# Reading a nanobody interface, one substitution at a time

The target is a glutaredoxin family protein from Sedimentibacter; residues are numbered in sequence along each chain.

Target sequence: MKNIKIFSSSTCPNCTLVKDLIKEKGYEYEEKNVSLDAEAKKELISLGYMGVPIIFVDDEVVVGFNKQKLEELL

Starting nanobody: QVQLVESGGGLVQAGGSLRLSCAASGSISNINTMGWYRQAPGKERELVAAIFSNGETYYADSVKGRFTISRDNAKNTVYLQMNSLKPEDTAVYYCNFISLPDPRDRSKLEKYWGKGTPVTVSS

The two are predicted to dock like this:
């Protein structure tokens, strides 16, 4: 099974597109919403990213809504 | 092998100020993020402040309004101005650079850490 983690924010259309794609493929995910969770914001920054969505599929990172890359990893 | 070198730490009375600096010993291309972390005895390392290449900043709530991060891109140097210091700020402070070697692939970041500089704030 894939371990999927999504950094998101509350007003993020591309985050919605990512979540919808992952659900359509039948996967579950852990969501870290940086608008609601200060620790998620710190974690995102410590990873070197300032914006969302950022998606981890196991050890692979996808920056933004990259449908092709997500479909390759899922 | 590139090293980050911190300076400016030391012992200071509560209410005082210190200015930390950190620079790389060699060349690092395309530094996206420069940051400061701290670790007090028995605690996990925590993010204190960060500054991105576009100038945007982040501060932990515990230091907001007291600490100011800045960067000099020409010298690949990051600074932390620490004002109104409190005993709770006592820690080893580490600088961190995150580079983006290929700007076309933002998923590939390289991280560099300093050895740390101790800061002690006495009451």
């Amino acid at each position: 099974m894939k371990n999927i983690k999504i950094f998101s924010s509350s007003t993020c259309p591309n985050c919605t597109l990512v979540k919808d794609l992952i659900k359509e493929k039948g996967y579950e995910y852990e969501e870290k919403n940086v608008s609601l969770d200060a620790e998620a914001k710190k974690e995102l920054i410590s990873l070197g990213y300032m914006g969302v969505p950022i998606i981890f599929v196991d050890d692979e990172v996808v920056v933004g809504f990259n449908k092709q890359k997500l479909e390759e990893l899922l | 092998q590139v090293q980050l070198v911190e300076s400016g730490g030391g012992l200071v009375q509560a209410g005082g100020s210190l200015r930390l600096s950190c620079a790389a010993s060699g060349s690092i291309s395309n530094i996206n993020t420069m940051g400061w972390y701290r670790q007090a005895p028995g605690k996990e390392r925590e993010l204190v402040a960060a500054i991105f290449s576009n100038g945007e900043t982040y501060y932990a709530d515990s230091v907001k309004g007291r600490f100011t991060i800045s960067r000099d891109n020409a010298k690949n140097t990051v600074y932390l101005q620490m004002n109104s210091l409190k005993p709770e700020d006592t820690a080893v402070y580490y600088c961190n650079f995150i580079s983006l070697p290929d700007p076309r692939d933002r998923s590939k970041l390289e991280k560099y850490w300093g050895k740390g500089t101790p800061v002690t704030v006495s009451s």

Every structure and every binding effect described here is a computed prediction, and none has been measured.

## p.Arg106Tyr with p.Leu109Tyr

What effect should we expect on binding if two residues of the binder's CDR3 loop both become tyrosine? The pair is expected to diminish binding, and by a wide margin. In the starting design, our first working design, the backbone of Arg106 hydrogen-bonds to the target's Tyr49 while its side chain rests on Val63. Leu109 covers Gly48 and Tyr49. With both tyrosines in place, the model finds no placement it trusts. Two bulky rings may be too much for this part of the interface, though the pair cannot tell us which one matters. The working design stays as it is.

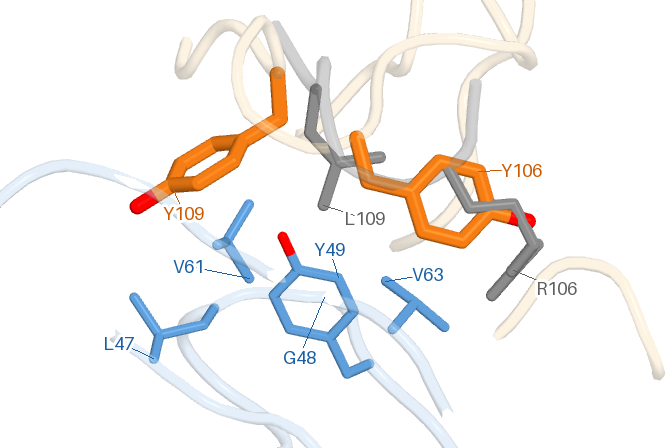
Close-up of p.Arg106Tyr and p.Leu109Tyr near target residues Leu47, Gly48, Tyr49, Val61 and Val63, with the old side chains gray, the new ones orange and the target's residues blue. These views use one predicted model apiece and draw its polar contacts as dashes; a bond that most other predictions lack is treated as absent in the text.

## p.Thr33Lys

Is this CDR1 substitution positive, negative or null for affinity? Positive, most likely. Thr33 only grazes the target's Gly48, and Lys33 makes equally light contact with Ile45 and Ser46. Elsewhere, the binder's Phe52 gains contact with Gly48, while Lys111 loses its side-chain hydrogen bond to the backbone of Ser46. Lysine's longer side chain may help by reaching further along the target, but such modest contacts explain the gain only in part. Lys33 joins the working design.

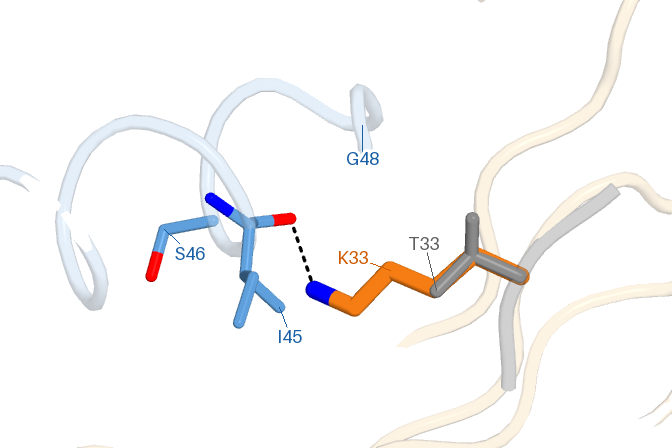
Close-up of p.Thr33Lys near target residues Ile45, Ser46 and Gly48.

## p.Phe52Val

Where does this CDR2 variant stand relative to the working design in binding the target? Far behind it, by prediction. Phe52 lies against four target residues: Ile45, Gly48, Tyr49 and Met50. Once valine replaces it, the modelled complex loses its definition and no contacts can be read with confidence. Valine is also hydrophobic, but it is smaller and has no aromatic ring, so it probably cannot cover the same surface. Phe52 stays.

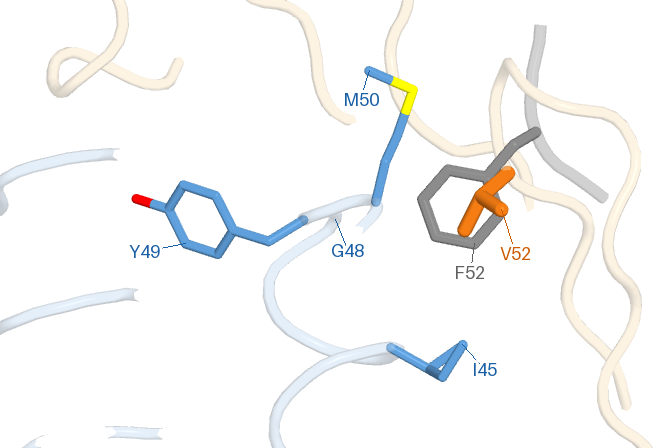
Close-up of p.Phe52Val near target residues Ile45, Gly48, Tyr49 and Met50.

## p.Thr57Tyr with p.Ile98Tyr

Is this pair, one substitution in CDR2 and one in CDR3, an upgrade over the working design? Yes, it is a predicted upgrade. Thr57 has no lasting contact with the target, and Tyr57 adds only a light touch on Met50. Position 98 changes more. Ile98 sits on Gly48 alone, whereas Tyr98 reaches Ser46, Leu47 and Gly48, and its side chain hydrogen-bonds to the backbone of Ser46. Lys111 gives up its contact with Leu47 in exchange. The larger, partly polar side chain at 98 may contribute to the gain, but the two substitutions are not separated. Both are carried forward.

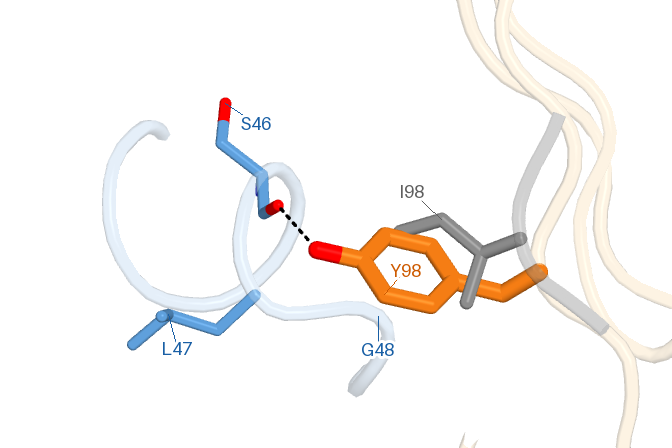
Close-up of p.Ile98Tyr near target residues Ser46, Leu47 and Gly48.

## p.Lys33Glu, p.Phe52Leu and p.Tyr58Ile

Will these three let the binder engage the target more strongly? No, far less strongly, the prediction says. In the working design, the side chain of Lys33 hydrogen-bonds to the backbone of Ile45, Phe52 covers its four-residue patch, and Tyr58 in CDR2 lies on Lys42 and Ile45. None of these contacts can be traced in the variant, whose position on the target is left uncertain. Two aromatic rings are lost and a positive charge becomes negative, so any of the three could be responsible. The working design is unchanged.

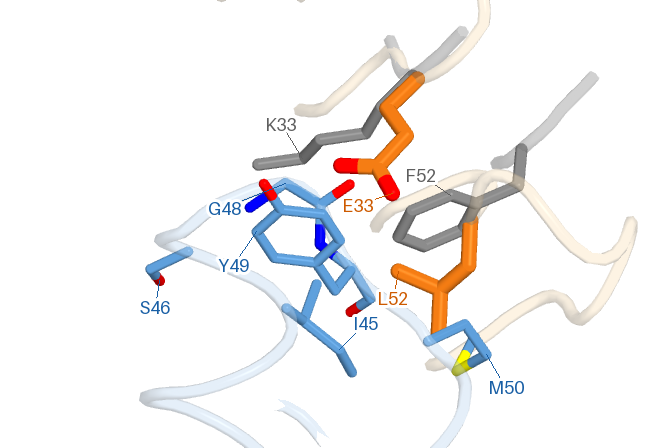
Close-up of p.Phe52Leu and p.Lys33Glu, with the variant laid onto the earlier design's pose, near target residues Ile45, Ser46, Gly48, Tyr49 and Met50.

## p.Lys33Ile with p.Phe52Leu

What does this pair do to binding? It is predicted to weaken it, plainly though not drastically. Here the pose survives, so we can see what is exchanged. Ile33 rests on Ile45, Gly48 and Met50, but Leu52 keeps only Ile45 and Met50, losing Gly48 and Tyr49. The binder's Glu56 gains a salt bridge with Lys41, and Asn32 gains contact with Met50. Against that, Asn32 loses its hydrogen bond to the backbone of Gly48, and Tyr37, a framework residue, loses both its hydrogen bond and its packing at Ser46. The new hydrophobic contacts probably do not repay the lost polar ones. Neither substitution is kept.

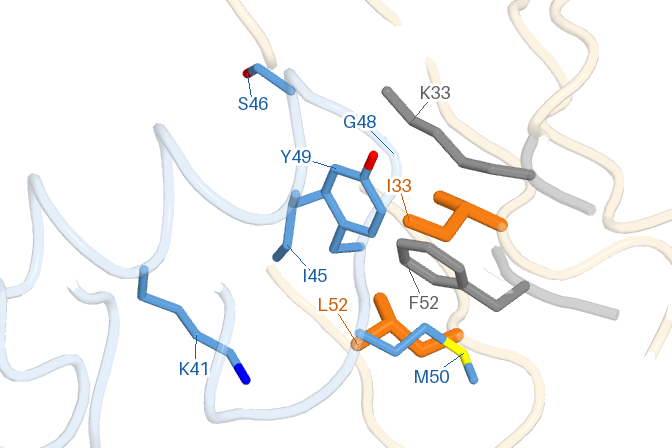
Close-up of p.Phe52Leu and p.Lys33Ile near target residues Lys41, Ile45, Ser46, Gly48, Tyr49 and Met50.

## p.Tyr98Phe with p.Ser107Tyr

What is the expected effect of these two CDR3 substitutions? They are expected to diminish binding greatly. Tyr98 holds Ser46, Leu47 and Gly48, with a side-chain hydrogen bond to the backbone of Ser46, and the small Ser107 sits against Val61. The prediction gives no dependable picture of either replacement. Phenylalanine cannot make that side-chain hydrogen bond, but the much greater bulk of Tyr107 is perhaps the harder change to absorb. The pair leaves this open, and the working design stands.

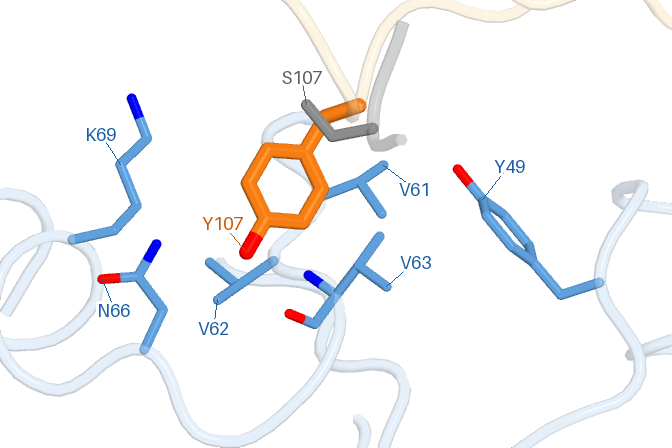
Close-up of p.Ser107Tyr, with the variant laid onto the earlier design's pose, near target residues Tyr49, Val61, Val62, Val63, Asn66 and Lys69.

## p.Lys33Ile with p.Ser107Phe

Positive, negative or null for affinity? Negative, most likely, and strongly so. Ile33 meets Gly48, Tyr49 and Met50, and Phe107 touches Val62 as well as Val61. Asn32 also finds Met50. Yet Asn32 loses its hydrogen bond to the backbone of Gly48, Tyr37 leaves Ser46, and Phe52 leaves Gly48. Added bulk at 107 may disturb the neighboring contacts, although Ile33 could share the blame. More hydrophobic contact at the substituted positions is clearly no guarantee of a better prediction. The working design keeps Lys33 and Ser107.

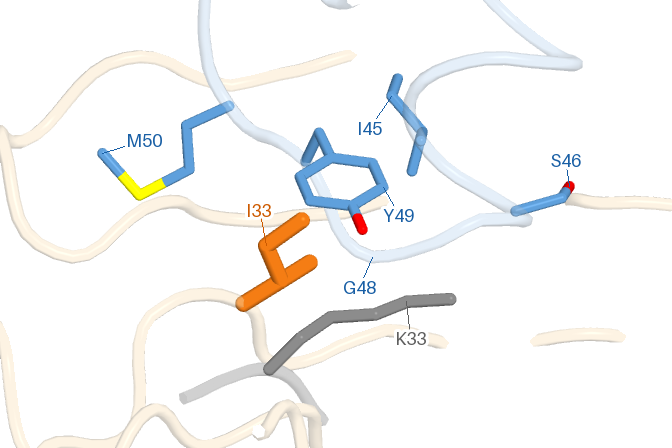
Close-up of p.Lys33Ile near target residues Ile45, Ser46, Gly48, Tyr49 and Met50.

## p.Tyr58Phe, p.Tyr98Ile and p.Leu100Pro

Where does this triple variant, which restores the original isoleucine at 98, stand relative to the working design? Ahead of it, by prediction. Phe58 touches the same Lys42 and Ile45 as Tyr58 did. Ile98 returns to Gly48 alone, giving up the hydrogen bond and the contacts with Ser46 and Leu47. Position 100, in CDR3, has no steady contact before or after. Meanwhile Lys33 settles against Ile45, and Lys111 recovers Leu47. Proline may help by stiffening its loop, but the contacts do not show which substitution earns the gain. All three are carried forward.

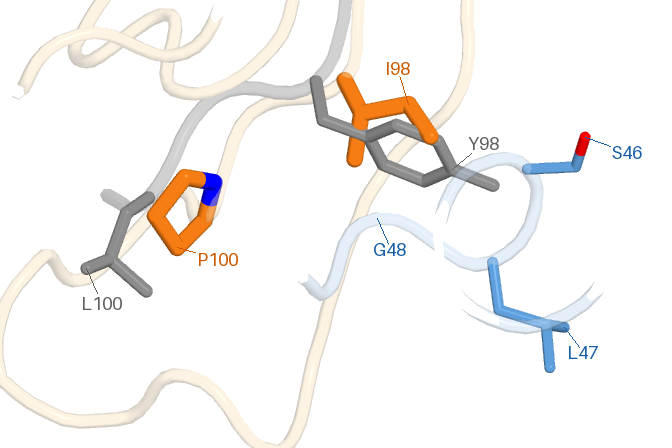
Close-up of p.Tyr98Ile and p.Leu100Pro near target residues Ser46, Leu47 and Gly48.

## p.Lys33Glu with p.Glu56Leu

Is this pair an upgrade? No, it is a predicted downgrade, and a large one. Lys33 lies on Ile45 and Glu56, in CDR2, lies on Met50. In the variant, neither new side chain can be placed reliably. The pair reverses the charge at one position and removes it at the other, which may upset the local electrostatic balance, but the separate effects remain unknown. The working design keeps both original residues.

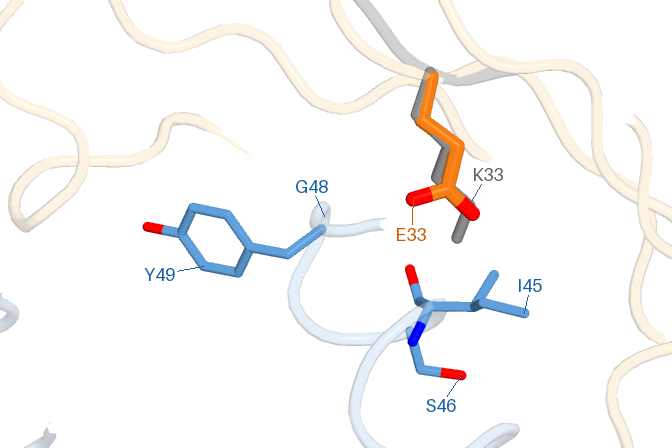
Close-up of p.Lys33Glu, with the variant laid onto the earlier design's pose, near target residues Ile45, Ser46, Gly48 and Tyr49.

## p.Leu109Ile

Will so small a change in CDR3 let the binder engage the target more strongly? No, far less strongly, according to the prediction. Leu109 covers Gly48 and Tyr49, while Ile109 leaves both and just brushes Leu47. The two side chains are equal in size and similarly hydrophobic, so their different shape is the likely reason. This substitution was made alone, so the loss belongs to it. Leu109 stays.

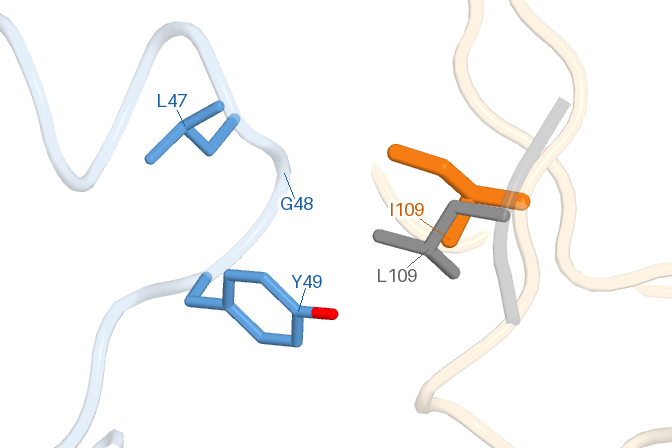
Close-up of p.Leu109Ile near target residues Leu47, Gly48 and Tyr49.

## p.Phe52Ile, p.Phe58Tyr and p.Lys108Ala

What do these three do to binding? They are predicted to weaken it severely. Ile52 retains Ile45 and Met50 but loses Gly48 and Tyr49. Tyr58 matches the contacts of Phe58, and Ala108, in CDR3, drops only a faint touch on Glu60. Asn32 and Asn54 gain contacts at Met50, and Glu56 trades Met50 for a salt bridge with Lys41. However, Arg106 loses its backbone hydrogen bond to Tyr49, and the framework's Leu47 leaves Lys42. The missing aromatic ring at 52 is a plausible cause, not an isolated one. The working design does not change.

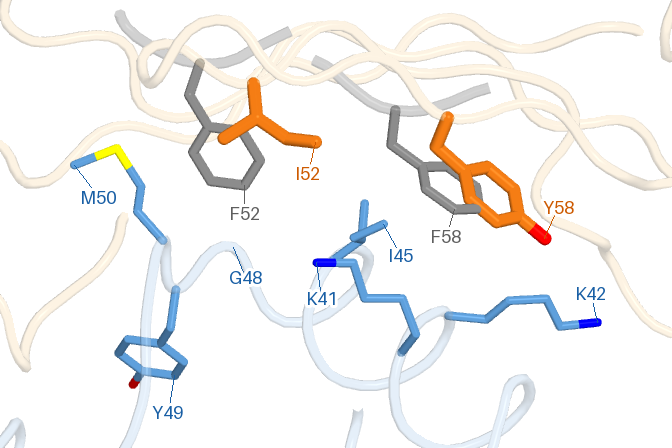
Close-up of p.Phe52Ile and p.Phe58Tyr near target residues Lys41, Lys42, Ile45, Gly48, Tyr49 and Met50.

## p.Phe52Tyr

What effect should we expect if the ring at 52 is kept and a hydroxyl added? The substitution is expected to diminish binding by a wide margin. Phe52 spans Ile45, Gly48, Tyr49 and Met50, whereas the model cannot say with assurance where Tyr52 would rest. The added polar group probably suits this largely hydrophobic contact poorly. Being aromatic is evidently not enough here, and Phe52 remains.

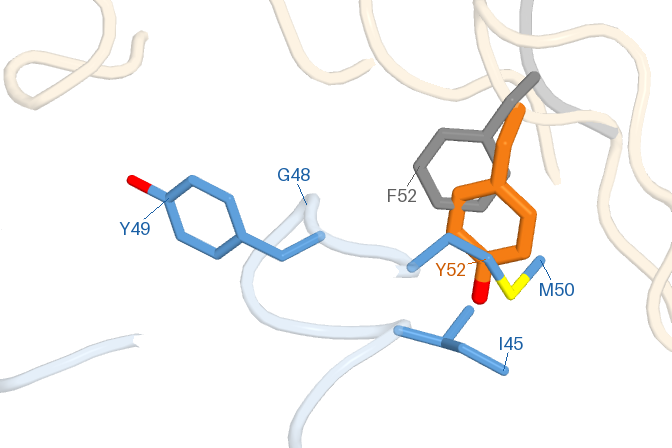
Close-up of p.Phe52Tyr, with the variant laid onto the earlier design's pose, near target residues Ile45, Gly48, Tyr49 and Met50.

## p.Tyr57Phe, p.Phe58Val and p.Arg106Tyr

Positive, negative or null for affinity? Negative, most likely, and heavily. Tyr57 barely meets Met50, so it has little to lose. Phe58 lies on Lys42 and Ile45, and Arg106 combines its backbone hydrogen bond to Tyr49 with packing on Val63. No trustworthy arrangement emerges for the variant. Valine offers less surface than phenylalanine at 58, which may contribute, but the three effects cannot be divided. None is adopted.

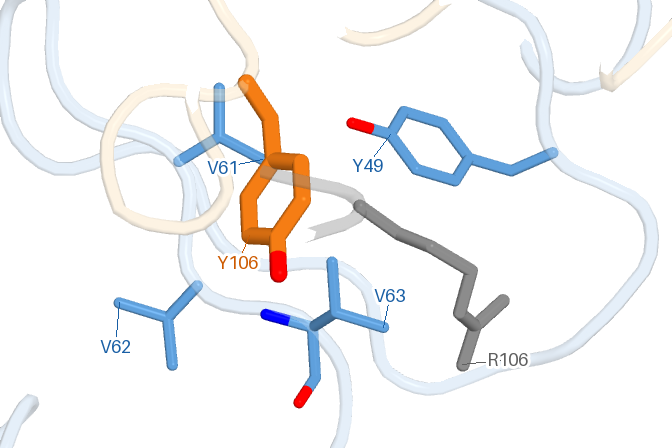
Close-up of p.Arg106Tyr, with the variant laid onto the earlier design's pose, near target residues Tyr49, Val61, Val62 and Val63.

## p.Lys111Tyr

Where does this CDR3 variant stand relative to the working design? Level with it, by prediction. Lys111 packs against Leu47. Tyr111 does the same and adds a side-chain hydrogen bond to that residue's backbone. The extra bond brings no predicted advantage, and the contacts do not say why. The working design keeps Lys111.

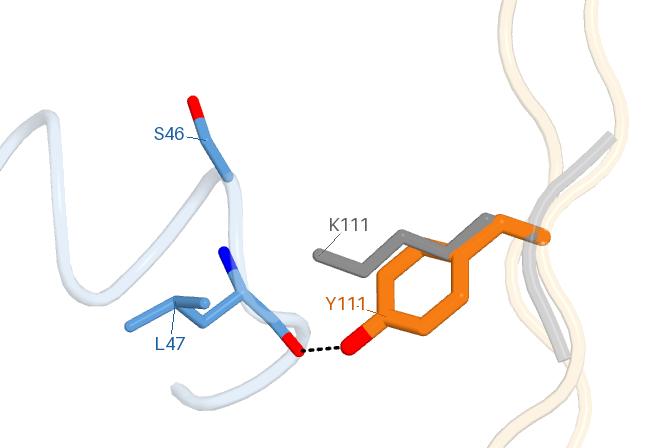
Close-up of p.Lys111Tyr near target residues Ser46 and Leu47.

## p.Asn32Asp, p.Ile98Gly and p.Arg106Lys

Is this trio an upgrade? No, it is a predicted downgrade, again a large one. Asn32, in CDR1, only skims Gly48, Ile98 packs on that same glycine, and Arg106 holds Tyr49 and Val63. The model offers no firm position for the variant. Glycine has no side chain with which to replace isoleucine's contact, a likely but unproven contributor. The working design is retained.

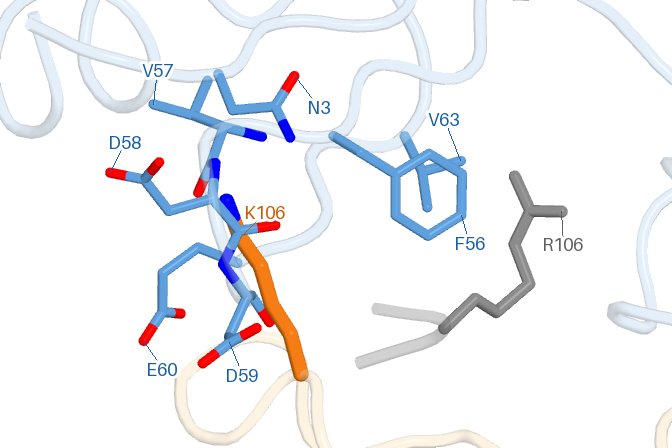
Close-up of p.Arg106Lys, with the variant laid onto the earlier design's pose, near target residues Asn3, Phe56, Val57, Asp58, Asp59, Glu60 and Val63.

## The final design

Which design is the overall best? It is the one carrying p.Thr33Lys, p.Thr57Tyr, p.Tyr58Phe and p.Leu100Pro, with isoleucine back at 98. It is predicted to bind far better than the starting design.

Final nanobody: QVQLVESGGGLVQAGGSLRLSCAASGSISNINKMGWYRQAPGKERELVAAIFSNGEYFYADSVKGRFTISRDNAKNTVYLQMNSLKPEDTAVYYCNFISPPDPRDRSKLEKYWGKGTPVTVSS

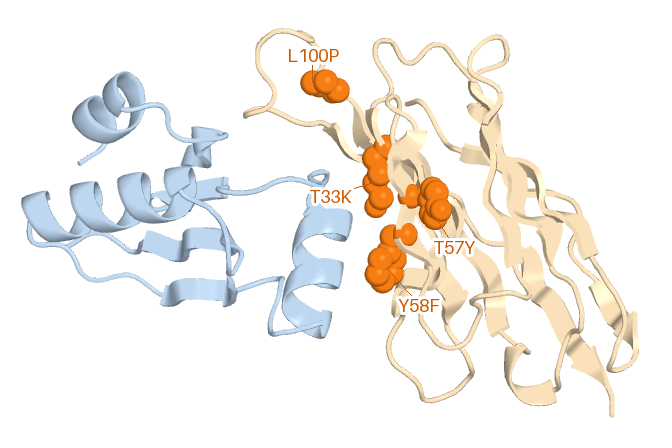
The whole final complex, with the target pale blue, the binder pale orange and the side chains that differ from the start shown as orange spheres.

## What this target wants from a binder

What do the predictions favor? Above all, phenylalanine at 52, over Ile45, Gly48, Tyr49 and Met50. Valine and tyrosine each fail there alone, and leucine and isoleucine fare poorly in company. Leucine at 109 is nearly as clear: isoleucine alone costs a great deal, and tyrosine does no better in a pair.

Other positions call for more caution. Lysine at 33 helps by itself, while isoleucine and glutamate there appear only in losing combinations. An aromatic residue at 58 suits Lys42 and Ile45, and the smaller aliphatic replacements lose, though never alone. At 98, isoleucine and tyrosine both occur in improved designs, so the tyrosine's hydrogen bond is not essential. Keeping arginine at 106 and a small serine at 107 is prudent, since every replacement tried there loses, always alongside other changes. Position 111 accepts lysine or tyrosine equally.

What should be avoided? Trimming or adding polarity at 52, reshaping 109, and crowding Val61 from position 107. Nor should contacts simply be counted: several variants gain new ones and are still predicted to bind less well.